# Designing a minibinder against a DUF4878 domain-containing protein

The target is a DUF4878 domain-containing protein from Anaerobiospirillum, possibly a single domain of it.

Target sequence: MASKLTLIALALSATLISSACSEQSKPDKVAKNFLDSIYSGNVNHAVKLMYKPKDAAAYEDDLVAQIKSISQKARIGANTLGGYKGAQTISVSDEGDEHIVSMQLSFGDGTELESVTTLVKHDNSYLVKLL

Starting binder sequence: MSEKKKEKMALFADDLEEFYKEALENKDDPEKMEKLLKKYKKKLLKKFKKNFKPDDEEDKEILKFVWTQFVVIFFKVALPISVKILN

The predicted pose of the binder on its target:
Amino acid sequence: MASKLTLIALALSATLISSACSEQSKPDKVAKNFLDSIYSGNVNHAVKLMYKPKDAAAYEDDLVAQIKSISQKARIGANTLGGYKGAQTISVSDEGDEHIVSMQLSFGDGTELESVTTLVKHDNSYLVKLL
Amino acid sequence: MSEKKKEKMALFADDLEEFYKEALENKDDPEKMEKLLKKYKKKLLKKFKKNFKPDDEEDKEILKFVWTQFVVIFFKVALPISVKILN
Repeated sequence: MASKLTLIALALSATLISSACSEQSKPDKVAKNFLDSIYSGNVNHAVKLMYKPKDAAAYEDDLVAQIKSISQKARIGANTLGGYKGAQTISVSDEGDEHIVSMQLSFGDGTELESVTTLVKHDNSYLVKLL
Repeated sequence: MSEKKKEKMALFADDLEEFYKEALENKDDPEKMEKLLKKYKKKLLKKFKKNFKPDDEEDKEILKFVWTQFVVIFFKVALPISVKILN
């Protein structure tokens, strides 16, 4: 009984977002483009926006397959909420080389969820780091 | 929340826990994950029709809130898989 209420409470923490405007920045533009790509099925574009370690060539096909699976699941979930409608920046937090972007996702049934994307700055580009 | 609203939401607590366990077991198969969402949407709608008033605005808000919880769980299962694979 208590563990079931704990699961409900954990789900609650992710479901309500006060709309907040924050300043536009390059990391949040990349995060928005990444989320838009994931939710629209543009797998190759999403992969291009990701940070890849030095041995990325050895993992590129595996990464594409993994992002395709993630995109499929994201679109499945979004379709039950009336479809993905977009993302708007809530905040950007800079922590050393990492940039934490919190975004409000909007769906066709009026649901709004928070999604947090971490980016690194590499060679004057902001790239998505999933870990 | 009111005690009455908490009681109404508790009707779905077992279903949310069962969904989480099944989602974890099937997290690498998008087709099975989709079938799982459809299964629990059907269960939710049946419980709502049987135990709630469809014209009552508070009950409709509870239905939407509970369904959003299922979808948040679904996303949380899907996203942690992607993070582990890249590292």

Every structure and outcome here reflects a computational prediction of the interface, and none comes from a laboratory measurement.

1. What do K27Y, Q69F and V72E do to the starting binder? Predicted affinity decreases sharply. Binder Val72, in helix 3, rests against target Leu113, whereas Glu72 loses that contact and the binder shifts. A charge probably suits this nonpolar spot poorly. In the binder, loop residue 27 keeps its backbone hydrogen bond to target Lys73, and position 69 has no lasting contact either way. The starting design remains the incumbent, the best design so far and the base for further replacements.

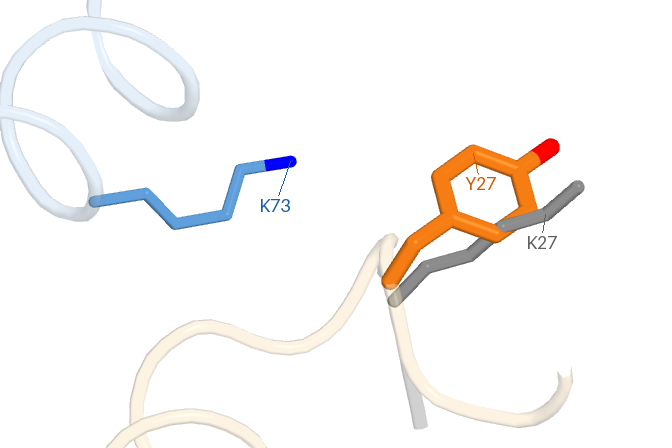
K27Y is shown beside target Lys73, with the old side chain in gray, the new one in orange and the target in blue. Only one of the repeated predictions is pictured each time, with dashes for its possible hydrogen bonds; the text follows the consensus of the predictions, so the two can differ.

2. How does the binder fare with F65Y, Q69I and K84L? This set is predicted to destabilize the complex and is dropped. Binder positions 65 and 69, in helix 3, still find no stable partner, while Leu84 in the strand pairs its backbone with that of target Glu114. However, the binder moves, and its residues 71, 72 and 75 lose contact with target Gly77, Leu113 and Ala74, respectively. Those losses may outweigh the gains.

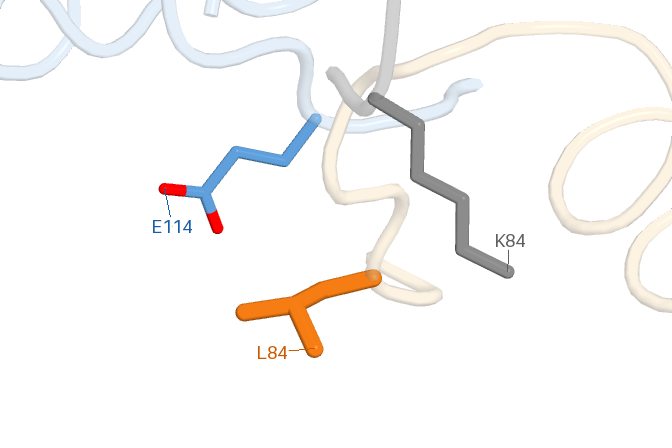
K84L appears with target Glu114, the old binder overlaid on the new pose.

3. What follows from T68V and I73V, both in helix 3? Predicted affinity increases. Binder Thr68 only grazes target Thr111 and Leu113, but Val68 settles against Thr111. Valine has nearly the shape of threonine, with a methyl in place of the hydroxyl, so it plausibly improves packing without needing more room. Binder position 73 has no persistent contact before or after, though an indirect contribution is possible. Both replacements enter the new incumbent.

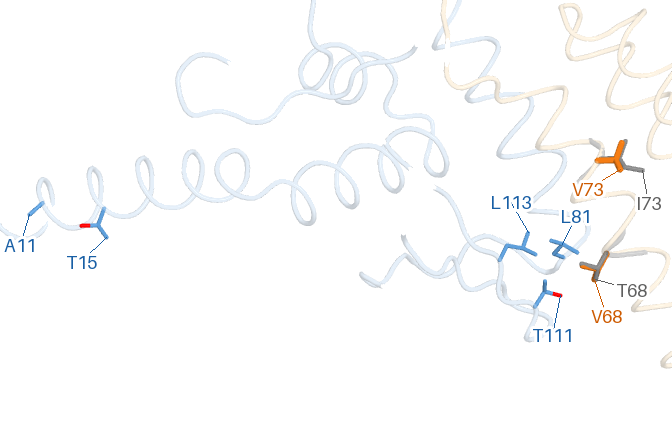
T68V and I73V are shown with target residues including Leu81, Thr111 and Leu113.

4. Do P30G, K64Q and V83L help or hurt? They are predicted to destabilize the complex greatly, so the incumbent stays. Binder Pro30, in helix 2, lies against target Ser69, Gln72 and Lys73. Glycine gives up most of that packing and may also loosen the helix. Binder Gln64 hydrogen-bonds to target Asp109 and Thr111, and binder Leu83 meets target Ser115, but the binder slips and its Ala78 loses a backbone hydrogen bond to target Lys73.

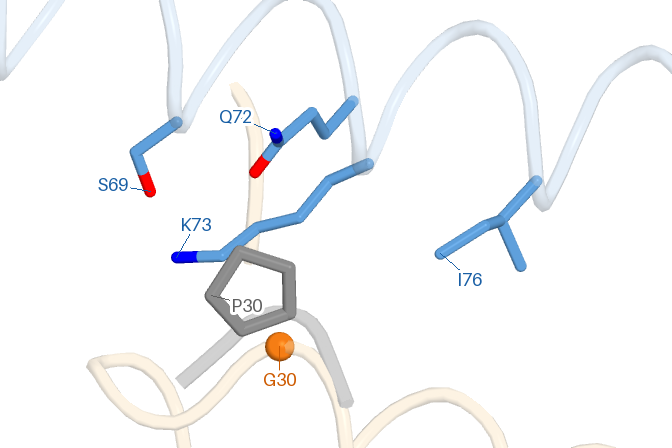
P30G is shown with target Ser69, Gln72, Lys73 and Ile76.

5. What happens when A78L and I81L introduce leucines? Predicted affinity falls steeply, and neither is kept. In the incumbent, Ala78 of helix 3 sits against target Lys73, and Ile81 in the following loop touches target Leu130. The variant cannot be placed reliably on the target, so its contacts are unknown. Crowding at binder position 78 is one possible cause, since leucine needs much more space than alanine.

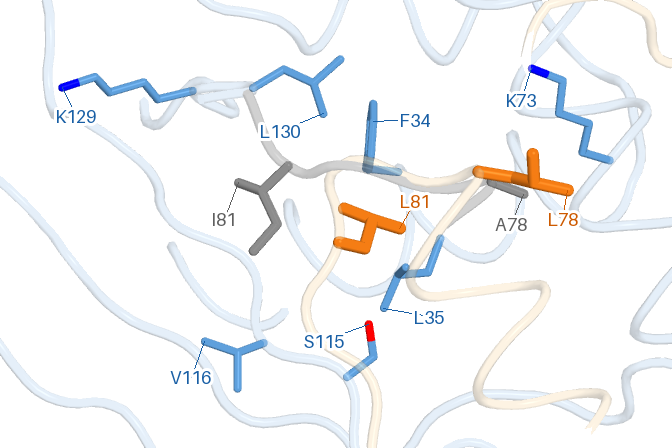
I81L and A78L appear with target residues including Lys73, Val116 and Leu130.

6. How do E34K, F75E and L79I affect the complex? They are predicted to destabilize it, leaving the incumbent in place. Binder Phe75, in helix 3, contacts target Tyr39, Ala74, Gly77 and Leu113. Glutamate there hydrogen-bonds to Tyr39 but loses Leu113, and the pose shifts. The new bond probably fails to repay the cost of burying a charge. Binder Lys34 still touches target Ile76, and binder Ile79 keeps the leucine's partners while adding target Tyr39.

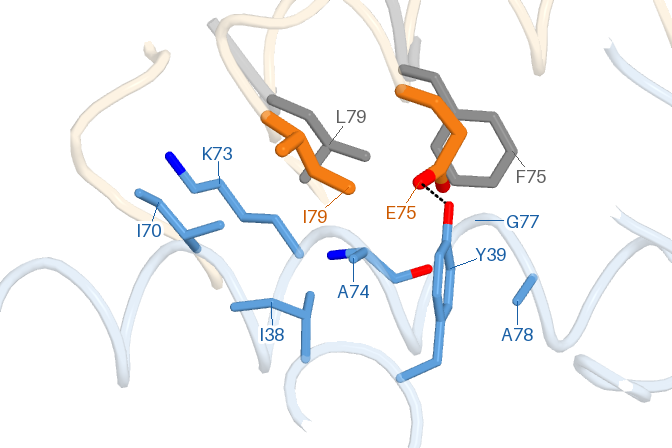
F75E and L79I are shown with target residues including Tyr39, Ile70, Ala74 and Gly77.

7. What comes of pairing F74Y with V83F? Predicted affinity is essentially unchanged, and the incumbent is retained. In helix 3, binder Tyr74 adds a hydrogen bond to the backbone of target Lys73 but gives up target Ile76. In the strand, binder Phe83 reaches target Leu105, Leu113 and Ser115, where valine had no regular partner. Binder Val71, meanwhile, loses target Gly77. Extra contacts do not necessarily improve a design.

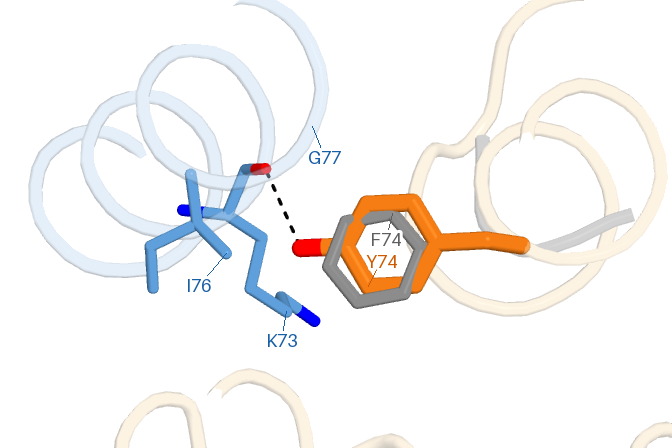
F74Y appears beside target Lys73, Ile76 and Gly77.

8. Where do E34P and L79K lead? The result is a large decrease in predicted affinity, and both are discarded. The incumbent's Glu34 leans on target Ile76, and its loop residue Leu79 covers target Ile70 and Ala74. No dependable arrangement emerges for the variant, but chemistry suggests two causes: proline may disrupt helix 2, and lysine brings a charge to a hydrophobic patch.

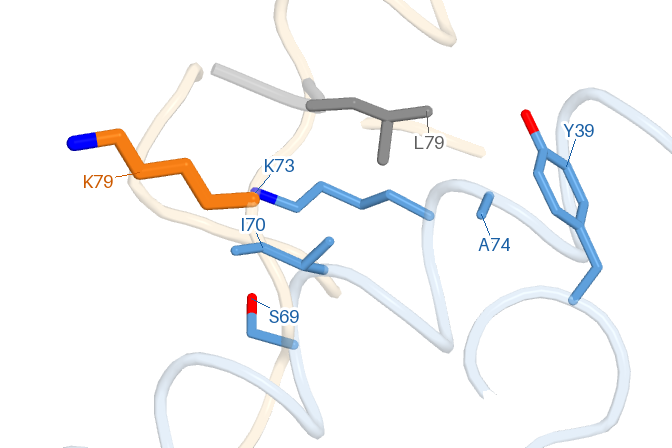
L79K is overlaid on the earlier pose, with target residues including Tyr39, Ile70 and Ala74.

9. What is the effect of V71W and N87Y? The pair is predicted to destabilize the complex severely and is not adopted. Binder Val71, in helix 3, fits against target Gly77 and Leu81. Tryptophan also reaches target Thr80 and Leu113, but the binder moves, and its Lys64, Trp67 and Val68 lose contacts with target Asp109, Thr80 and Thr111, respectively. The bulky ring may wedge that stretch of helix away. Binder position 87, at the chain's end, stays unengaged.

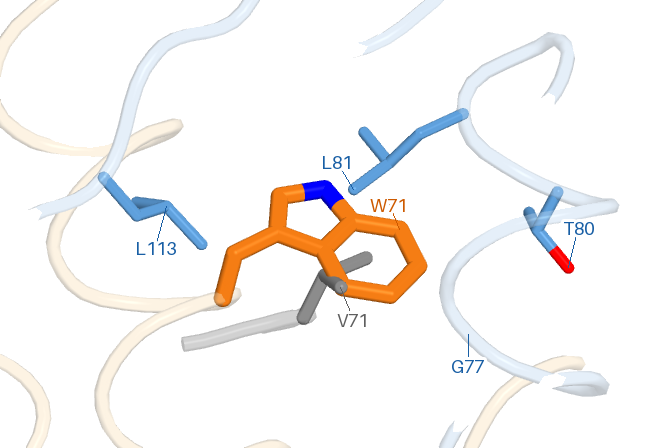
V71W is shown with target Gly77, Thr80, Leu81 and Leu113.

10. Which way do K64L and L86I move predicted affinity? It decreases, and the incumbent holds. Binder Lys64, in helix 3, donates a hydrogen bond to the backbone of target Asp109, which a leucine side chain cannot do. Near the binder's end, Ile86 gains packing against target Gln104, Glu112, Leu113 and Glu114, plus a backbone bond to Glu112. The lost polar contact may matter more than these additions.

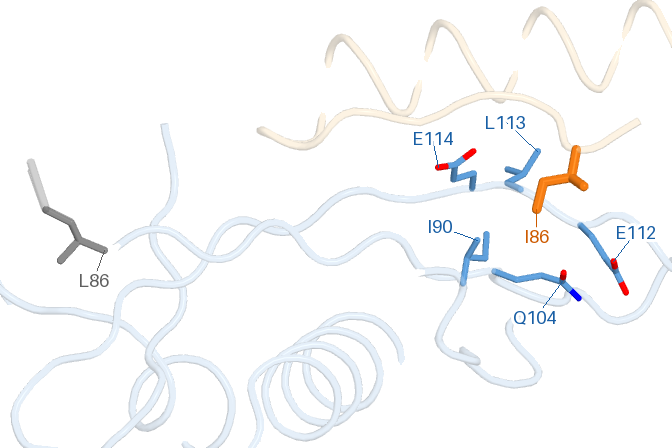
L86I appears with target residues including Gln104, Glu112 and Glu114, the old binder overlaid on the new pose.

11. How does a variant with E34R, I81T and V83L compare? Its predicted affinity is lower, so it is set aside. The binder adopts a different pose. Its residue 34 leaves target Ile76 for a salt bridge with target Glu95, and its residue 81 leaves target Leu130 to hydrogen-bond with the backbone of target Ala74. Binder Leu83 has no consistent partner. With the interface rearranged, these contacts do not single out a cause.

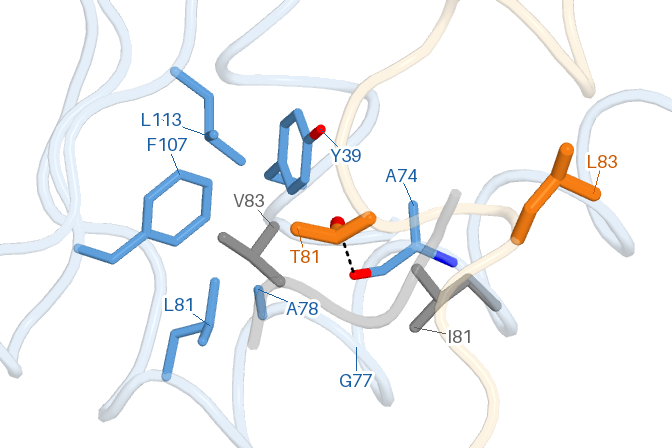
I81T and V83L appear with target residues including Ala74, Gly77 and Phe107, the old binder overlaid on the new pose.

12. What if P30H, F74I and V83L are combined? Predicted affinity drops heavily, and the incumbent is unchanged. Binder Pro30 and Phe74 both press on the target helix around Lys73. Histidine may fit poorly in place of the compact proline, and isoleucine lacks the broad face of an aromatic ring. Both ideas are tentative, because the variant has no trustworthy bound structure.

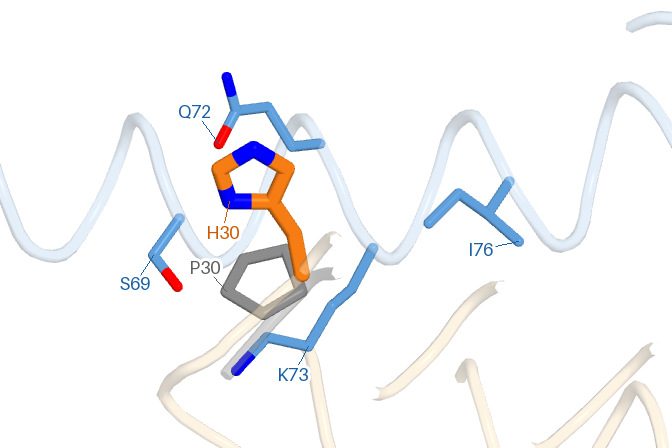
P30H is shown with target Ser69, Gln72, Lys73 and Ile76.

13. How does the complex respond to V72T and L79Q? These replacements are predicted to destabilize it and are left behind. Binder Thr72 merely brushes target Leu113, where valine was well seated, and binder Gln79 loses the leucine's hold on target Ile70 and Ala74. Each puts a polar group where a hydrocarbon met a nonpolar surface, which suggests that similar size is not enough here.

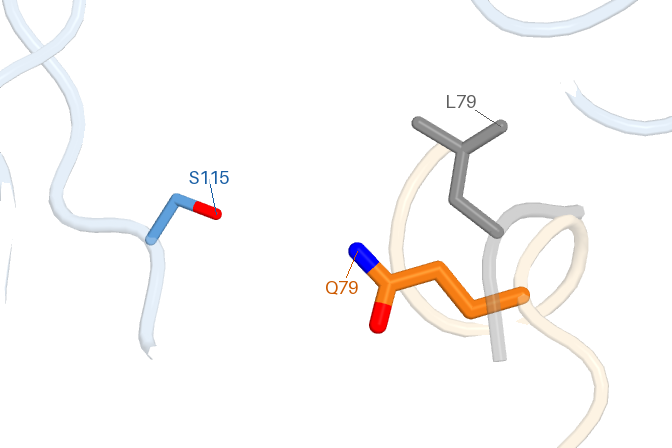
L79Q appears with target Ser115, the old binder overlaid on the new pose.

14. What do F75H, A78R and I85L bring? A large loss of predicted affinity follows, and none is retained. The variant's position on the target is uncertain, so only the incumbent offers clues. Histidine is smaller and more polar than binder Phe75, which spans target Tyr39 and Leu113, and arginine at binder position 78 would put bulk and positive charge beside target Lys73. Binder Ile85, in the terminal loop, has no firm contact to lose.

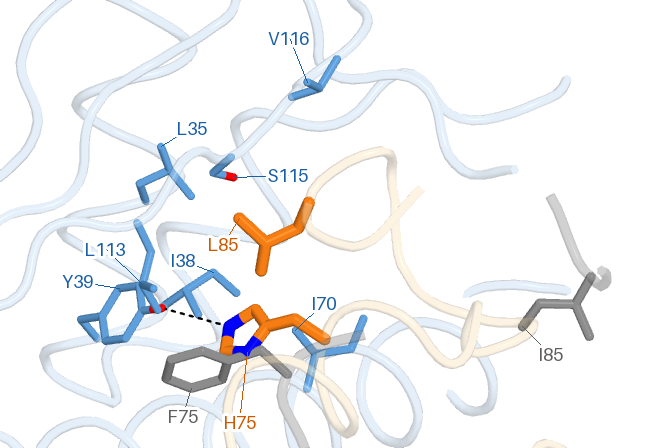
F75H and I85L are shown with target residues including Tyr39, Leu113 and Val116.

15. What results from E34W with V68L? They are predicted to destabilize the complex strongly, and the incumbent stands. Binder Glu34 and Val68 contact target Ile76 and Thr111, respectively, and both replacements add volume. Either could overfill its site, but the variant yields no reliable placement in which to check this.

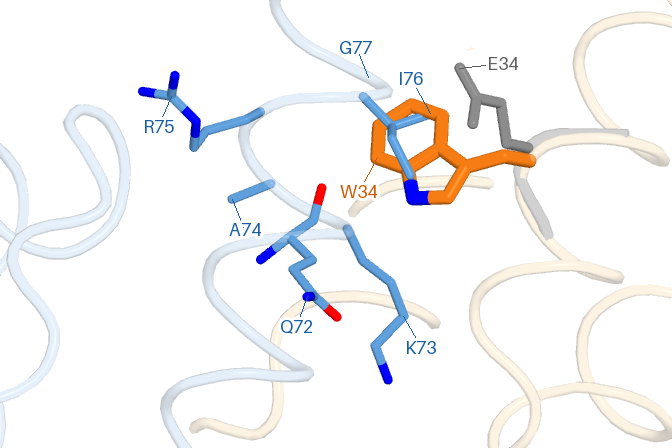
E34W is overlaid on the earlier pose, with target residues Gln72 through Gly77.

16. How do P30V, F74Y and K84R work out? They are predicted to stabilize the complex, and this variant becomes the incumbent. Binder Val30 preserves the proline's contacts with target Ser69, Gln72 and Lys73, while binder Tyr74 again bonds to the backbone of Lys73. In the strand, binder Arg84 engages target Glu114 through packing, a backbone hydrogen bond and a salt bridge. Binder Leu37, Leu79 and Ser82 also gain contacts. The charge pairing is an attractive explanation, especially as variant 7 carries F74Y without a net gain, but no replacement is tested alone.

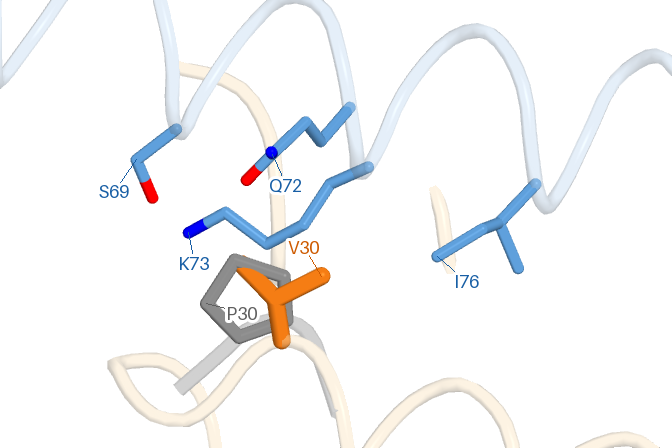
P30V is shown with target Ser69, Gln72, Lys73 and Ile76.

17. What changes with F75I and L86K? Predicted affinity decreases greatly, so the incumbent is kept. Binder Ile75 only skims target Tyr39 and loses the ring's other partners, suggesting that hydrophobicity without the matching shape is insufficient. Binder Lys86 trades packing for hydrogen bonds to target Gln104 and Glu112. Binder Ala78 and Leu79 also lose interactions with target Lys73, and binder Pro80 parts from target Ile70.

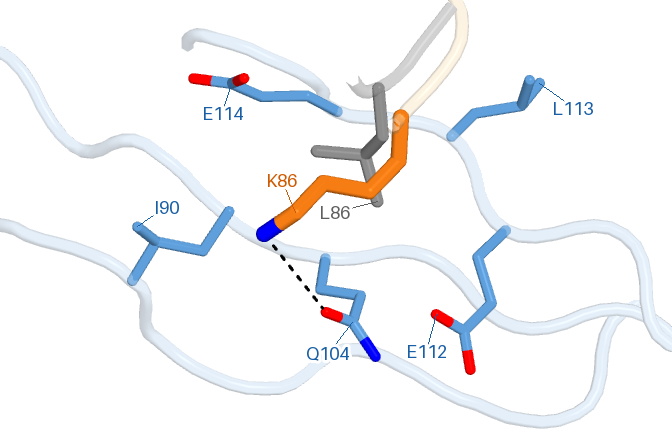
L86K appears with target Ile90, Gln104, Glu112, Leu113 and Glu114.

18. What do K41T, F75Y and P80E do together? They are predicted to destabilize the complex by a wide margin and are not carried forward. In the incumbent, Lys41 of helix 2 hardly reaches target Thr80, while loop residue Pro80 rests on target Ile70. The added hydroxyl at binder position 75 may not fit its pocket, and Glu80 would put a flexible, charged residue by a nonpolar surface. The variant's bound geometry is too uncertain to confirm either idea.

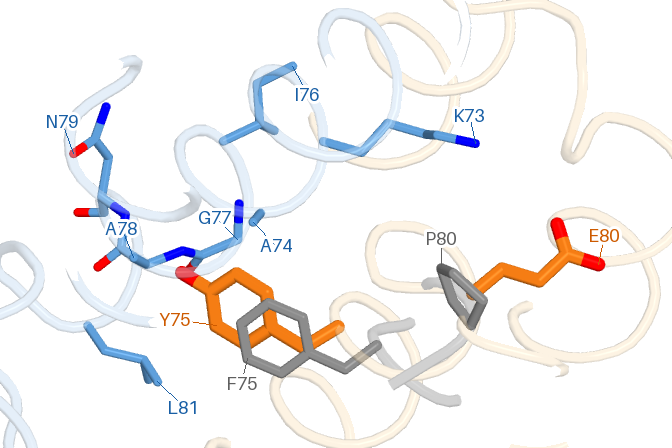
F75Y and P80E are overlaid on the earlier pose, with target residues including Ala74, Gly77 and Leu81.

The best design overall is variant 16, which carries P30V, T68V, I73V, F74Y and K84R. Its predicted affinity is far higher than that of the starting binder, and its interface is modelled with confidence.

Final binder sequence: MSEKKKEKMALFADDLEEFYKEALENKDDVEKMEKLLKKYKKKLLKKFKKNFKPDDEEDKEILKFVWVQFVVVYFKVALPISVRILN

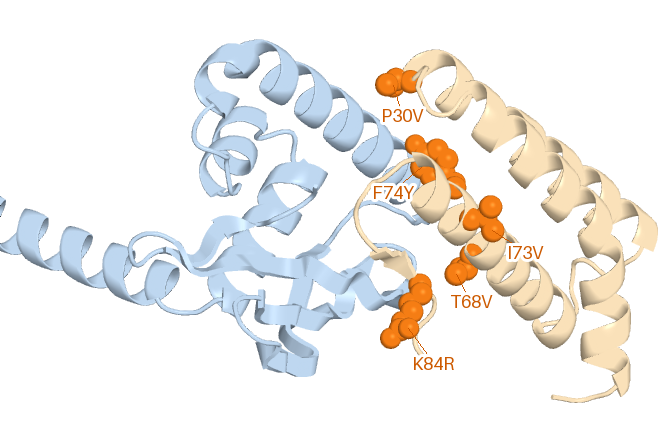
The whole final complex is shown with the target in pale blue, the binder in pale orange and the side chains that differ from the start as orange spheres.

The predictions favor a binder that lays closely fitting, mostly nonpolar side chains along the target helix from Ser69 to Leu81 and the neighboring strand around Leu113. At the center, binder position 75 prefers phenylalanine, against target Tyr39, Ala74, Gly77 and Leu113. Every variant with glutamate, histidine, isoleucine or tyrosine there fares worse. Around it, valines suit binder positions 68, 71 and 72, a small alanine suits 78, and hydrophobic Leu79 and Pro80 cover target Ile70. Target Lys73 is best met by compact valine or proline at binder position 30 and an aromatic ring at 74.

At the edges, the predictions favor specific polar partners: binder Lys64 for the backbone of target Asp109, and binder Arg84 for target Glu114, within a strand that pairs with the target's backbone. They disfavor charged or polar side chains at binder positions 72, 75 and 79, added bulk at 68, 71 and 78, glycine at 30 and proline at 34. Because replacements always come in groups, these preferences are inferences. Together they favor keeping the central packing intact and adding contacts only where the binder can make them without being displaced.